# Designing a nanobody against a DUF6966 domain-containing protein

The target, a DUF6966 domain-containing protein from Mycobacterium avium complex: MKDDAQMCTAESGNGNANTDNDLEVPADLLGVLDELIDKLPTFDTGTGCQRWVTWLARSRQRIARGDPHGIDELLSAYGGMGSFNDLELNDDLDRLRSRARQIARRTKRELDARDHE

The starting nanobody, numbered sequentially along its chain: QVQLVESGGGLVQAGDSLTLSCAASGRTSSLEEMGWFRQHPGKEREFVASIVLFIGITYYADSVKGRFTISRDDVKNMVYLQMNSLKPEDTAVYYCAAAERFSPYPGESKFDYWGQGTQVTVSS

Here is the predicted structure of the unmutated complex.
């Protein structure tokens, strides 16, 4: 009985199988982003950190609406020098930052697999 | 290709209020941040306030926090600076500025477009 859903999805491959590409909203990612957005301003009141909080909030808003562009936007924060990755955070915030990246990468892989079917 | 036009400047007395307006025209849908800067005679332009257009978050210089409020009207493509409890040290040319890209990266935030400025003079 576990393969009936798979057979239903296999028949949608007529040309534009991945139609609107609505993001299935990853609730775990939204939760991690909410913790970051809530805790980062208390940890670091500097303008640099606050502007990263603004970026995270924009990405969260797009993701919550089911817009897959929000995933790409969030991942662009994880770069080299000067990126969100470069902020010096305590252990708890660093774990949240890493977890957000991990979930976003998983979500991106799932989106890419679905779009190319 | 954005044009910014300020209005609302003038001569007021200390303690008065004044509202500056900035009308944006052209390819305004690409703008992500707008703000106000001011330039005192003989000094560099200094930041006053900004609003991030896609989420509405505002930033203020410490010298104006609590007295000035930046706001926007999305329908009219207008940004306002409400200035309350004006002091003689607020005397400056005020410039509207706009950026095509909000960037959280240090050194990458740039305001690409500037208005011609409007004079605000606060007499004691």
């Amino acid at each position: 009985m576990k393969d009936d859903a798979q057979m239903c999805t296999a028949e949608s491959g007529n040309g534009n199988a991945n139609t609107d590409n609505d993001l299935e909203v990853p609730a775990d990612l939204l939760g991690v982003l909410d913790e970051l957005i809530d805790k980062l301003p208390t940890f670091d009141t500097g303008t640099g950190c606050q502007r990263w909080v603004t970026w995270l909030a924009r990405s969260r808003q797009r993701i919550a609406r089911g817009d897959p562009h929000g995933i790409d936007e969030l991942l662009s924060a994880y770069g080299g020098m000067g990126s969100f990755n470069d902020l010096e955070l305590n252990d708890d915030l660093d774990r949240l930052r890493s977890r957000a990246r991990q979930i976003a990468r998983r979500t991106k892989r799932e989106l890419d697999a679905r779009d190319h079917e | 290709q954005v044009q910014l036009v300020e209005s609302g400047g003038g001569l007021v007395q200390a303690g008065d209020s004044l509202t500056l307006s900035c009308a944006a025209s052209g390819r305004t849908s690409s703008l992500e941040e707008m703000g106000w800067f001011r330039q005192h005679p003989g000094k560099e332009r200094e930041f006053v306030a900004s609003i991030v257009l896609f989420i509405g978050i505002t930033y203020y210089a410490d010298s104006v926090k609590g007295r000035f409020t930046i706001s926007r009207d999305d329908v009219k493509n207008m940004v306002y600076l409400q200035m309350n409890s004006l002091k003689p040290e607020d005397t400056a040319v005020y410039y509207c500025a706009a950026a095509e890209r909000f960037s959280p990266y240090p050194g990458e935030s740039k305001f690409d477009y500037w208005g011609q400025g409007t004079q605000v003079t606060v007499s004691s």

All structures and outcomes here are computed predictions, not laboratory measurements.

## Phe102Trp

Q: What happens when Phe102, in the nanobody's CDR3 loop, becomes tryptophan?

A: Predicted binding is sharply reduced. Phe102 rests against the target's Arg51, Thr54 and Trp55, whereas the variant has no reliable docking position. The larger ring may not fit there. The starting nanobody remains the working design.

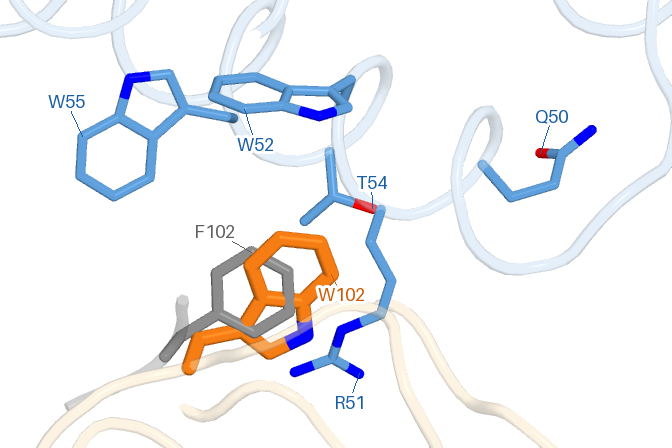
Phe102Trp overlaid on the earlier pose near target Arg51, Thr54 and Trp55, with the old side chain gray, the new one orange and target residues blue. These views use one predicted model apiece and draw its polar contacts as dashes; only those that persist from model to model count as bonds in the text.

## Tyr59His and Phe102Val

Q: How do histidine at CDR2 position 59 and valine at 102 fare together?

A: Predicted binding is greatly reduced, and the pair is dropped. Tyr59 normally lies against target Gln50 and Arg51 and hydrogen-bonds to Thr54. Both replacements are smaller and could leave gaps, but without a trustworthy pose neither can be singled out.

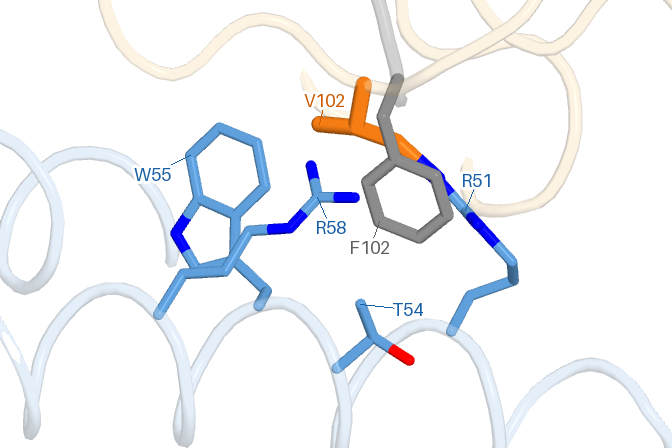
Phe102Val beside target Arg51, Thr54, Trp55 and Arg58.

## Tyr105Asp

Q: What does aspartate do in place of CDR3's Tyr105?

A: It brings a large reduction in predicted binding and is discarded. Tyr105 contacts target Trp52, Gly82 and Ser83 and hydrogen-bonds to the backbone of Ser76. The variant cannot be placed with confidence, plausibly because a short, charged group cannot replace that broad ring.

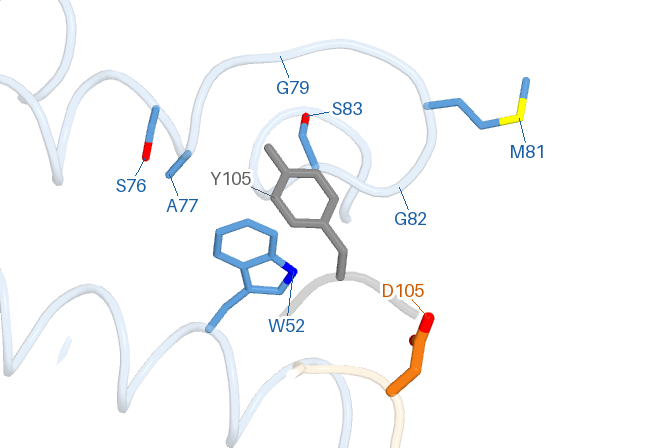
Tyr105Asp overlaid on the earlier pose near target Trp52, Ser76, Gly82 and Ser83.

## Phe102Tyr

Q: What if the nanobody's Phe102 gains a hydroxyl group?

A: Predicted binding is steeply reduced, so phenylalanine stays. No dependable complex emerges. The hydroxyl may crowd the patch formed by target Arg51, Thr54 and Trp55, or be buried without a partner.

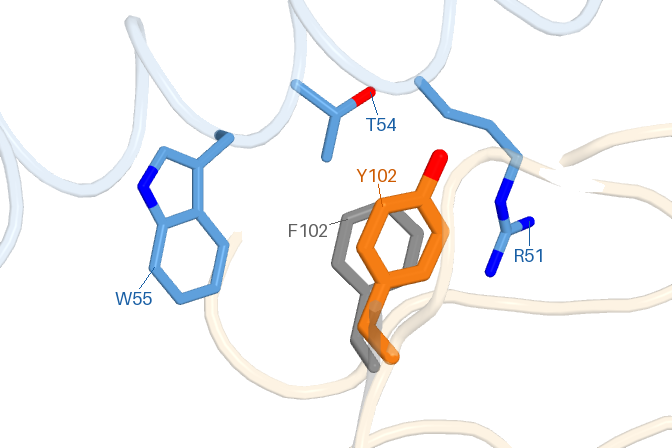
Phe102Tyr overlaid on the earlier pose near target Arg51, Thr54 and Trp55.

## Glu33Trp and Tyr59Glu

Q: What comes of tryptophan at CDR1 position 33 with glutamate at 59?

A: Predicted binding is heavily reduced, and neither is kept. Tryptophan cannot make Glu33's salt bridge to target Arg51, and glutamate lacks Tyr59's ring. Either loss could explain why the docking becomes uncertain.

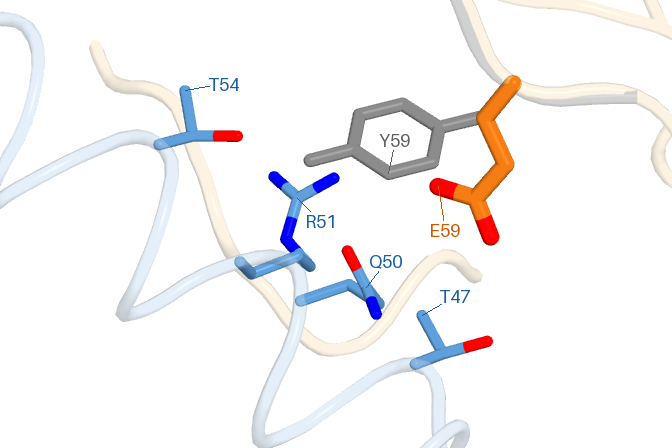
Tyr59Glu overlaid on the earlier pose near target Thr47, Gln50, Arg51 and Thr54.

## Pro104Arg and Pro106Asn

Q: How does CDR3 respond when these prolines become arginine and asparagine?

A: Predicted binding is much reduced, so the prolines stay. Pro104 nestles against target Arg51, Trp52 and Trp55, with a backbone hydrogen bond to Trp52, while Pro106 meets Gly82. The variant finds no convincing pose. Prolines stiffen loops, so shape may be lost along with contact.

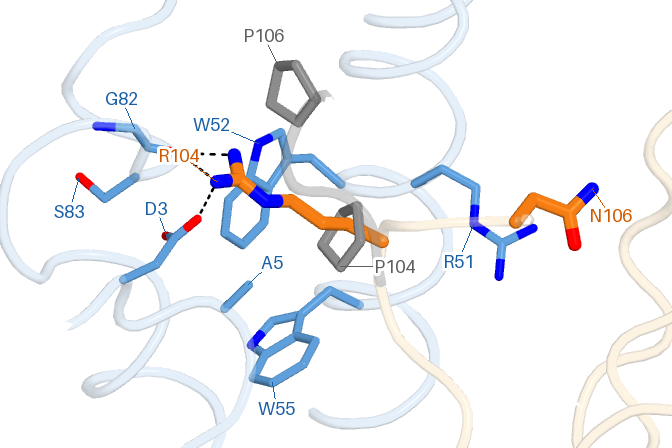
Pro104Arg and Pro106Asn with target Arg51, Trp52, Trp55, Gly82 and Ser83.

## Tyr105Trp and Ser109Leu

Q: What about tryptophan at 105 and leucine at 109, both in CDR3?

A: Predicted binding is improved, and this becomes the working design. Trp105 keeps the contact with target Trp52 and lies against Trp55 and Ser76, giving up tyrosine's hydrogen bond and its contacts with Gly82 and Ser83. Leu109 only grazes target Arg51, to which serine hydrogen-bonded. Broader aromatic contact may outweigh the lost bonds, though neither change is tested alone.

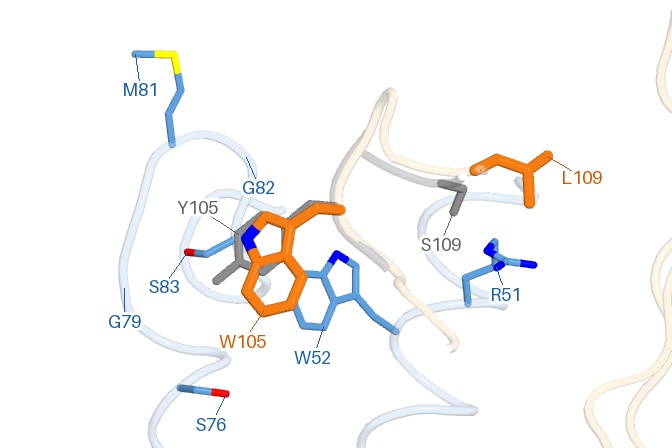
Tyr105Trp and Ser109Leu with target Arg51, Trp52, Ser76, Gly82 and Ser83.

## Phe102Asn

Q: How does a small, polar asparagine fare at nanobody position 102?

A: Predicted binding is drastically reduced, and the change is dropped. The variant has no credible pose. An amide is probably a poor substitute for a flat, nonpolar ring against target Trp55 and the stem of Arg51.

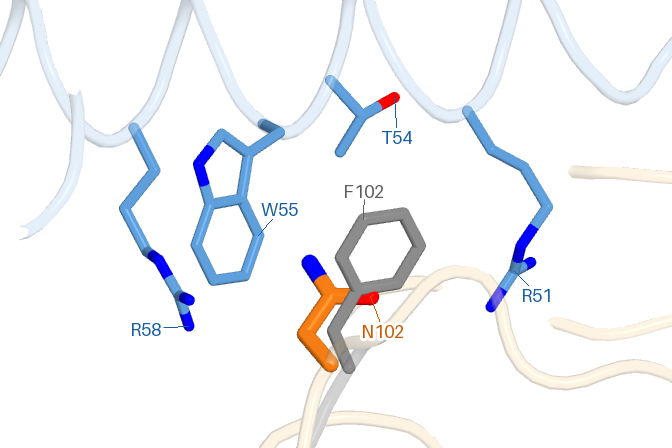
Phe102Asn overlaid on the earlier pose near target Arg51, Thr54, Trp55 and Arg58.

## Tyr59Asp

Q: What follows when the nanobody's Tyr59 becomes aspartate?

A: Predicted binding is strongly reduced, so the working design stands. Tyrosine contacts target Gln50 and Arg51 and hydrogen-bonds to Thr54 and the Gln50 backbone. Aspartate merely brushes Thr47, suggesting it is too short and polar for this spot.

Elsewhere, nanobody Ile57 reaches target Gln50 and nanobody Arg101 forms a salt bridge with Glu73. However, the nanobody's Phe54 and Pro106 lose their contacts with target Arg58 and Gly82, respectively.

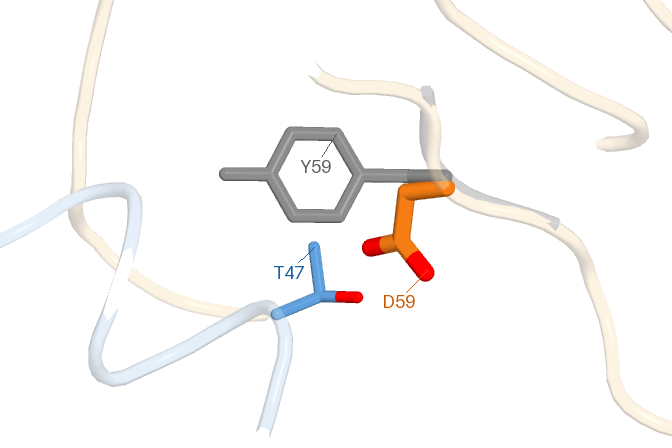
Tyr59Asp near target Thr47, with the old nanobody overlaid on the new pose.

## Ser50Arg and Tyr59Phe

Q: What do arginine at 50 and phenylalanine at 59 do to CDR2?

A: Predicted binding is severely reduced, and both are left behind. Nanobody Ser50 sits just within reach of target Arg51, so arginine could bring crowding and charge repulsion. Phenylalanine also removes Tyr59's hydroxyl. With the pose uncertain, the cause stays open.

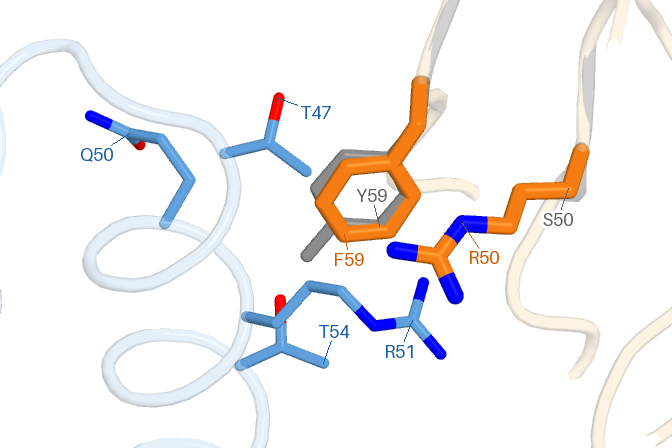
Ser50Arg and Tyr59Phe overlaid on the earlier pose near target Thr47, Gln50, Arg51 and Thr54.

## Glu33Phe and Phe54Tyr

Q: How does phenylalanine at 33 combine with tyrosine at CDR2 position 54?

A: Predicted binding is reduced by a wide margin, so neither is adopted. The salt bridge to target Arg51 becomes impossible, and a hydroxyl joins the ring that lay against target Thr54 and Arg58. No reliable pose shows which matters more.

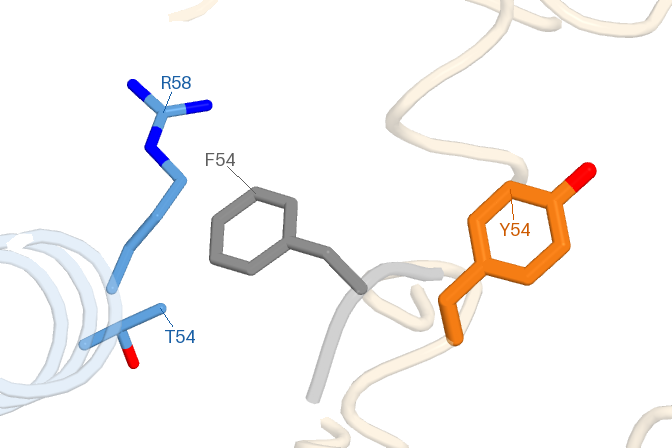
Phe54Tyr overlaid on the earlier pose near target Thr54 and Arg58.

## Ile55Leu

Q: What happens when CDR2's Ile55 becomes its isomer, leucine?

A: Predicted binding is improved, and Leu55 joins the working design. Isoleucine only skims target Thr54 and Ala57 at this stage, whereas leucine settles against Ala57. Nanobody Ile57 also gains contact with target Thr54, so the benefit may come from how the whole loop sits.

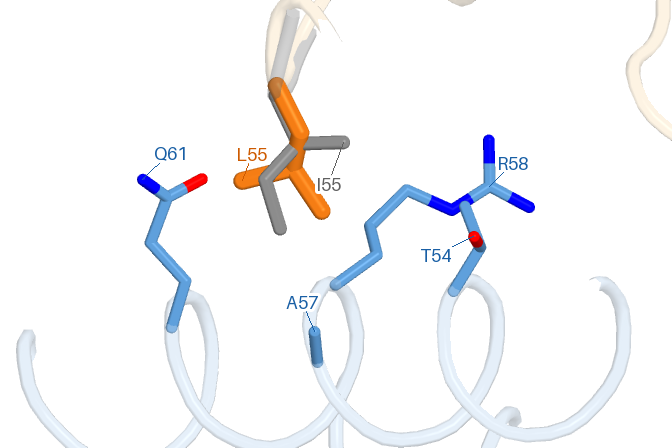
Ile55Leu beside target Thr54, Ala57, Arg58 and Gln61.

## Ser103Asp

Q: What is the effect of a negative charge at CDR3 position 103?

A: Predicted binding is reduced, and serine stays. The backbone hydrogen bond to target Arg51 survives, but the pose shifts. Nanobody Trp105 leaves target Trp55 and Ser76 for the loop residues Gly82 and Ser83, which may be a poorer resting place for its ring.

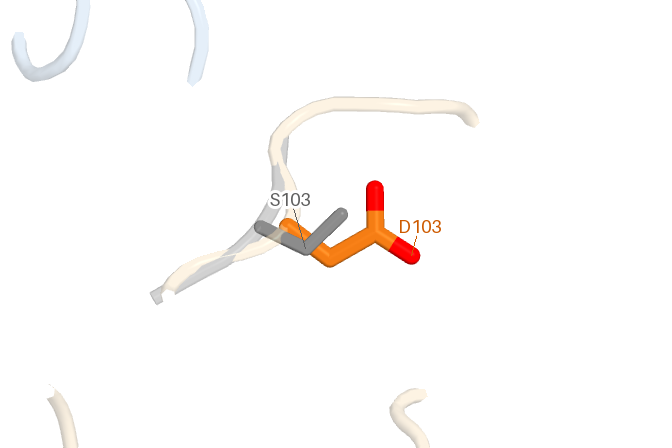
Ser103Asp, with no target residue close enough to be drawn.

## Tyr59Ile

Q: How does a branched, nonpolar isoleucine do at nanobody position 59?

A: Predicted binding is improved, and the working design takes on Ile59. Tyrosine's hydrogen bonds disappear, but isoleucine keeps contact with target Gln50 and Arg51 and adds Thr47. In the nanobody framework, Phe47 now meets target Thr47, and Tyr60 makes a backbone hydrogen bond to Gln50. A compact, nonpolar side chain seems to let the framework draw closer.

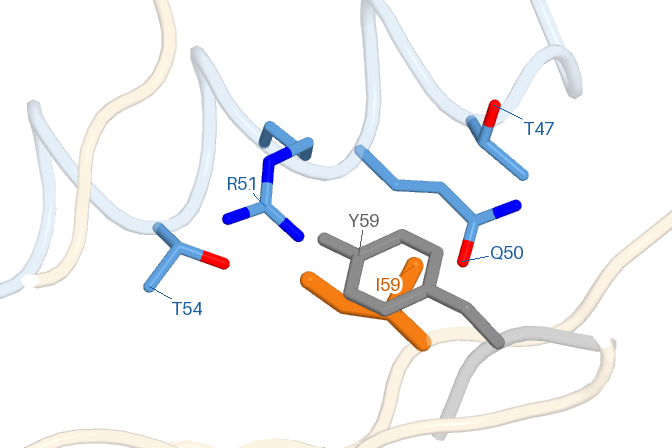
Tyr59Ile beside target Thr47, Gln50, Arg51 and Thr54.

## Ile57Tyr and Phe102Leu

Q: What results from tyrosine at CDR2 position 57 with leucine at 102?

A: Predicted binding is sharply reduced, and the pair is set aside. Nanobody Ile57 and Phe102 both touch target Thr54. Adding a ring at one and removing it at the other may spoil that fit, but the variant cannot be docked reliably.

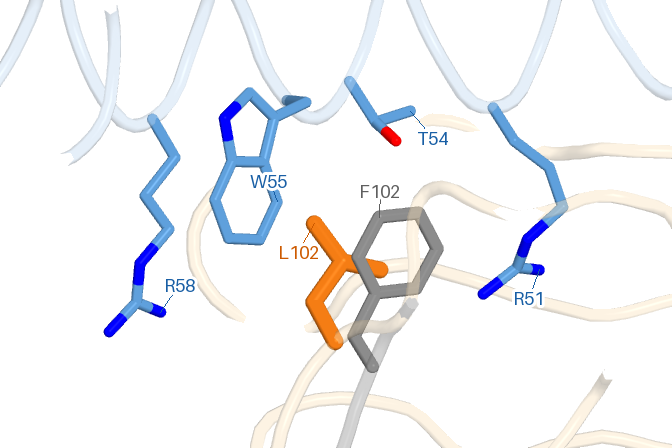
Phe102Leu beside target Arg51, Thr54, Trp55 and Arg58.

## Phe102Leu

Q: What does leucine at nanobody position 102 do alone?

A: Predicted binding is again greatly reduced, with no dependable pose, so Phe102 stays. This change is enough to explain the previous result, leaving Tyr57's effect unknown. Target Arg51, Thr54 and Trp55 apparently need phenylalanine's shape as well as its nonpolar character.

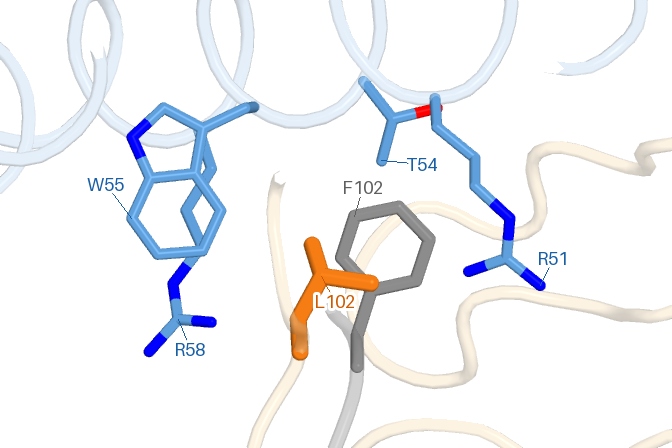
Phe102Leu alone, with target Arg51, Thr54, Trp55 and Arg58.

## Leu55Ile

Q: What if nanobody position 55 returns to isoleucine?

A: Predicted binding is essentially unchanged, and the working design keeps leucine. Isoleucine holds the contact with target Ala57 and adds Gln61, while nanobody Trp105 picks up target Ala77. The contacts do not explain the tie, but leucine's earlier advantage seems to depend on the surrounding residues.

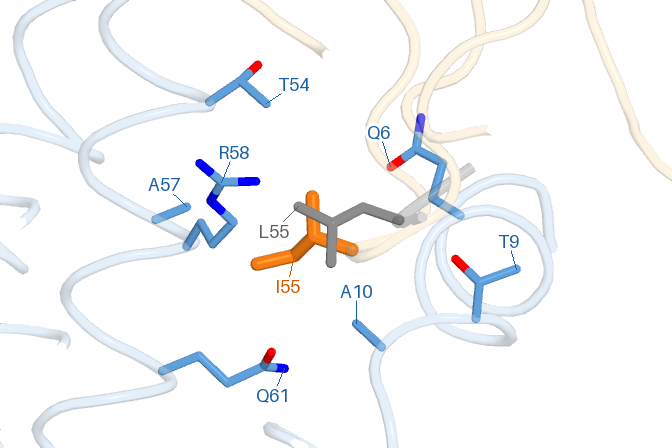
Leu55Ile beside target Thr54, Ala57, Arg58 and Gln61.

## Leu55Ile and Ile57Arg

Q: How does that same reversal fare alongside arginine at 57?

A: Predicted binding is improved, and both changes enter the working design. Ile55 now contacts target Arg58 and Gln61 as well as Ala57, and nanobody Trp105 again reaches Ala77. Arg57 lies against target Thr54, as isoleucine did, with no salt bridge to explain the gain. Since Leu55Ile alone is neutral, the improvement appears to need Arg57, possibly in partnership with Ile55.

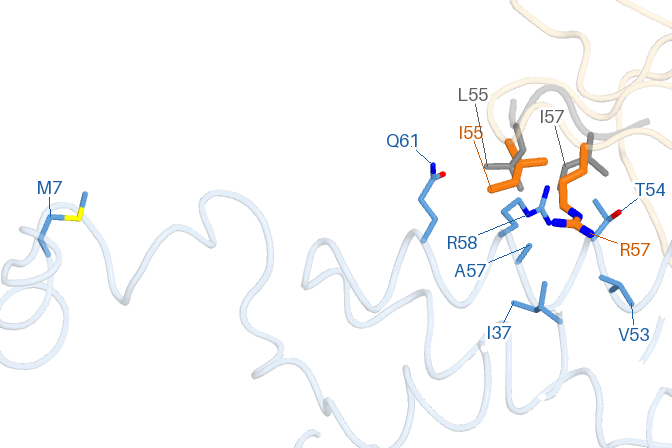
Leu55Ile and Ile57Arg beside target Val53, Thr54, Ala57, Arg58 and Gln61.

## The best design

This last design is the best overall, with a confidently modelled interface and greatly improved predicted binding over the start. It carries Ile57Arg, Tyr59Ile, Tyr105Trp and Ser109Leu.

Its sequence: QVQLVESGGGLVQAGDSLTLSCAASGRTSSLEEMGWFRQHPGKEREFVASIVLFIGRTIYADSVKGRFTISRDDVKNMVYLQMNSLKPEDTAVYYCAAAERFSPWPGELKFDYWGQGTQVTVSS

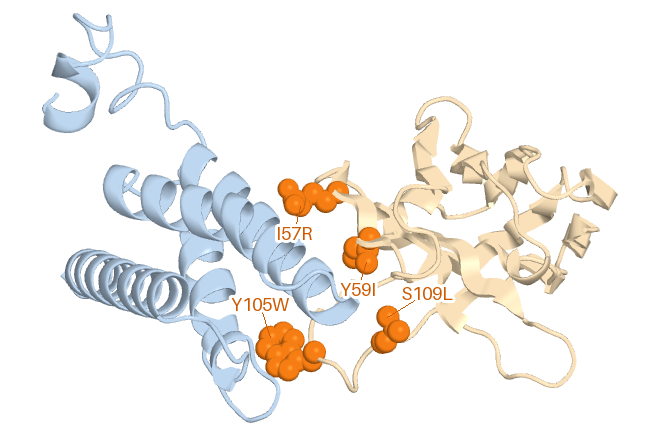
The final complex, with the target pale blue, the nanobody pale orange and side chains that differ from the start as orange spheres.

## What this target wants from a binder

The predictions favor close-fitting, nonpolar side chains on the helical surface around target Arg51, Trp52, Thr54 and Trp55. In CDR3, that means phenylalanine at 102, proline at 104 and a large aromatic at 105, where tryptophan reaches target Ser76 and Ala77.

In CDR2, they favor isoleucine at 59 against target Thr47, Gln50 and Arg51, with the framework close alongside. Position 55 takes isoleucine or leucine against target Ala57, and the best combination pairs Ile55 with Arg57. In CDR1, Glu32 and Glu33 form salt bridges with target Arg58 and Arg51, respectively, and look worth keeping, though neither is changed alone.

The predictions argue against every tested substitute for Phe102, and against aspartate at 59, 103 or 105, despite the target's nearby arginines. Designs that replace Glu33 with an aromatic, remove Pro104 and Pro106, or put arginine at nanobody position 50 also fare poorly, although each of these involves a pair of changes.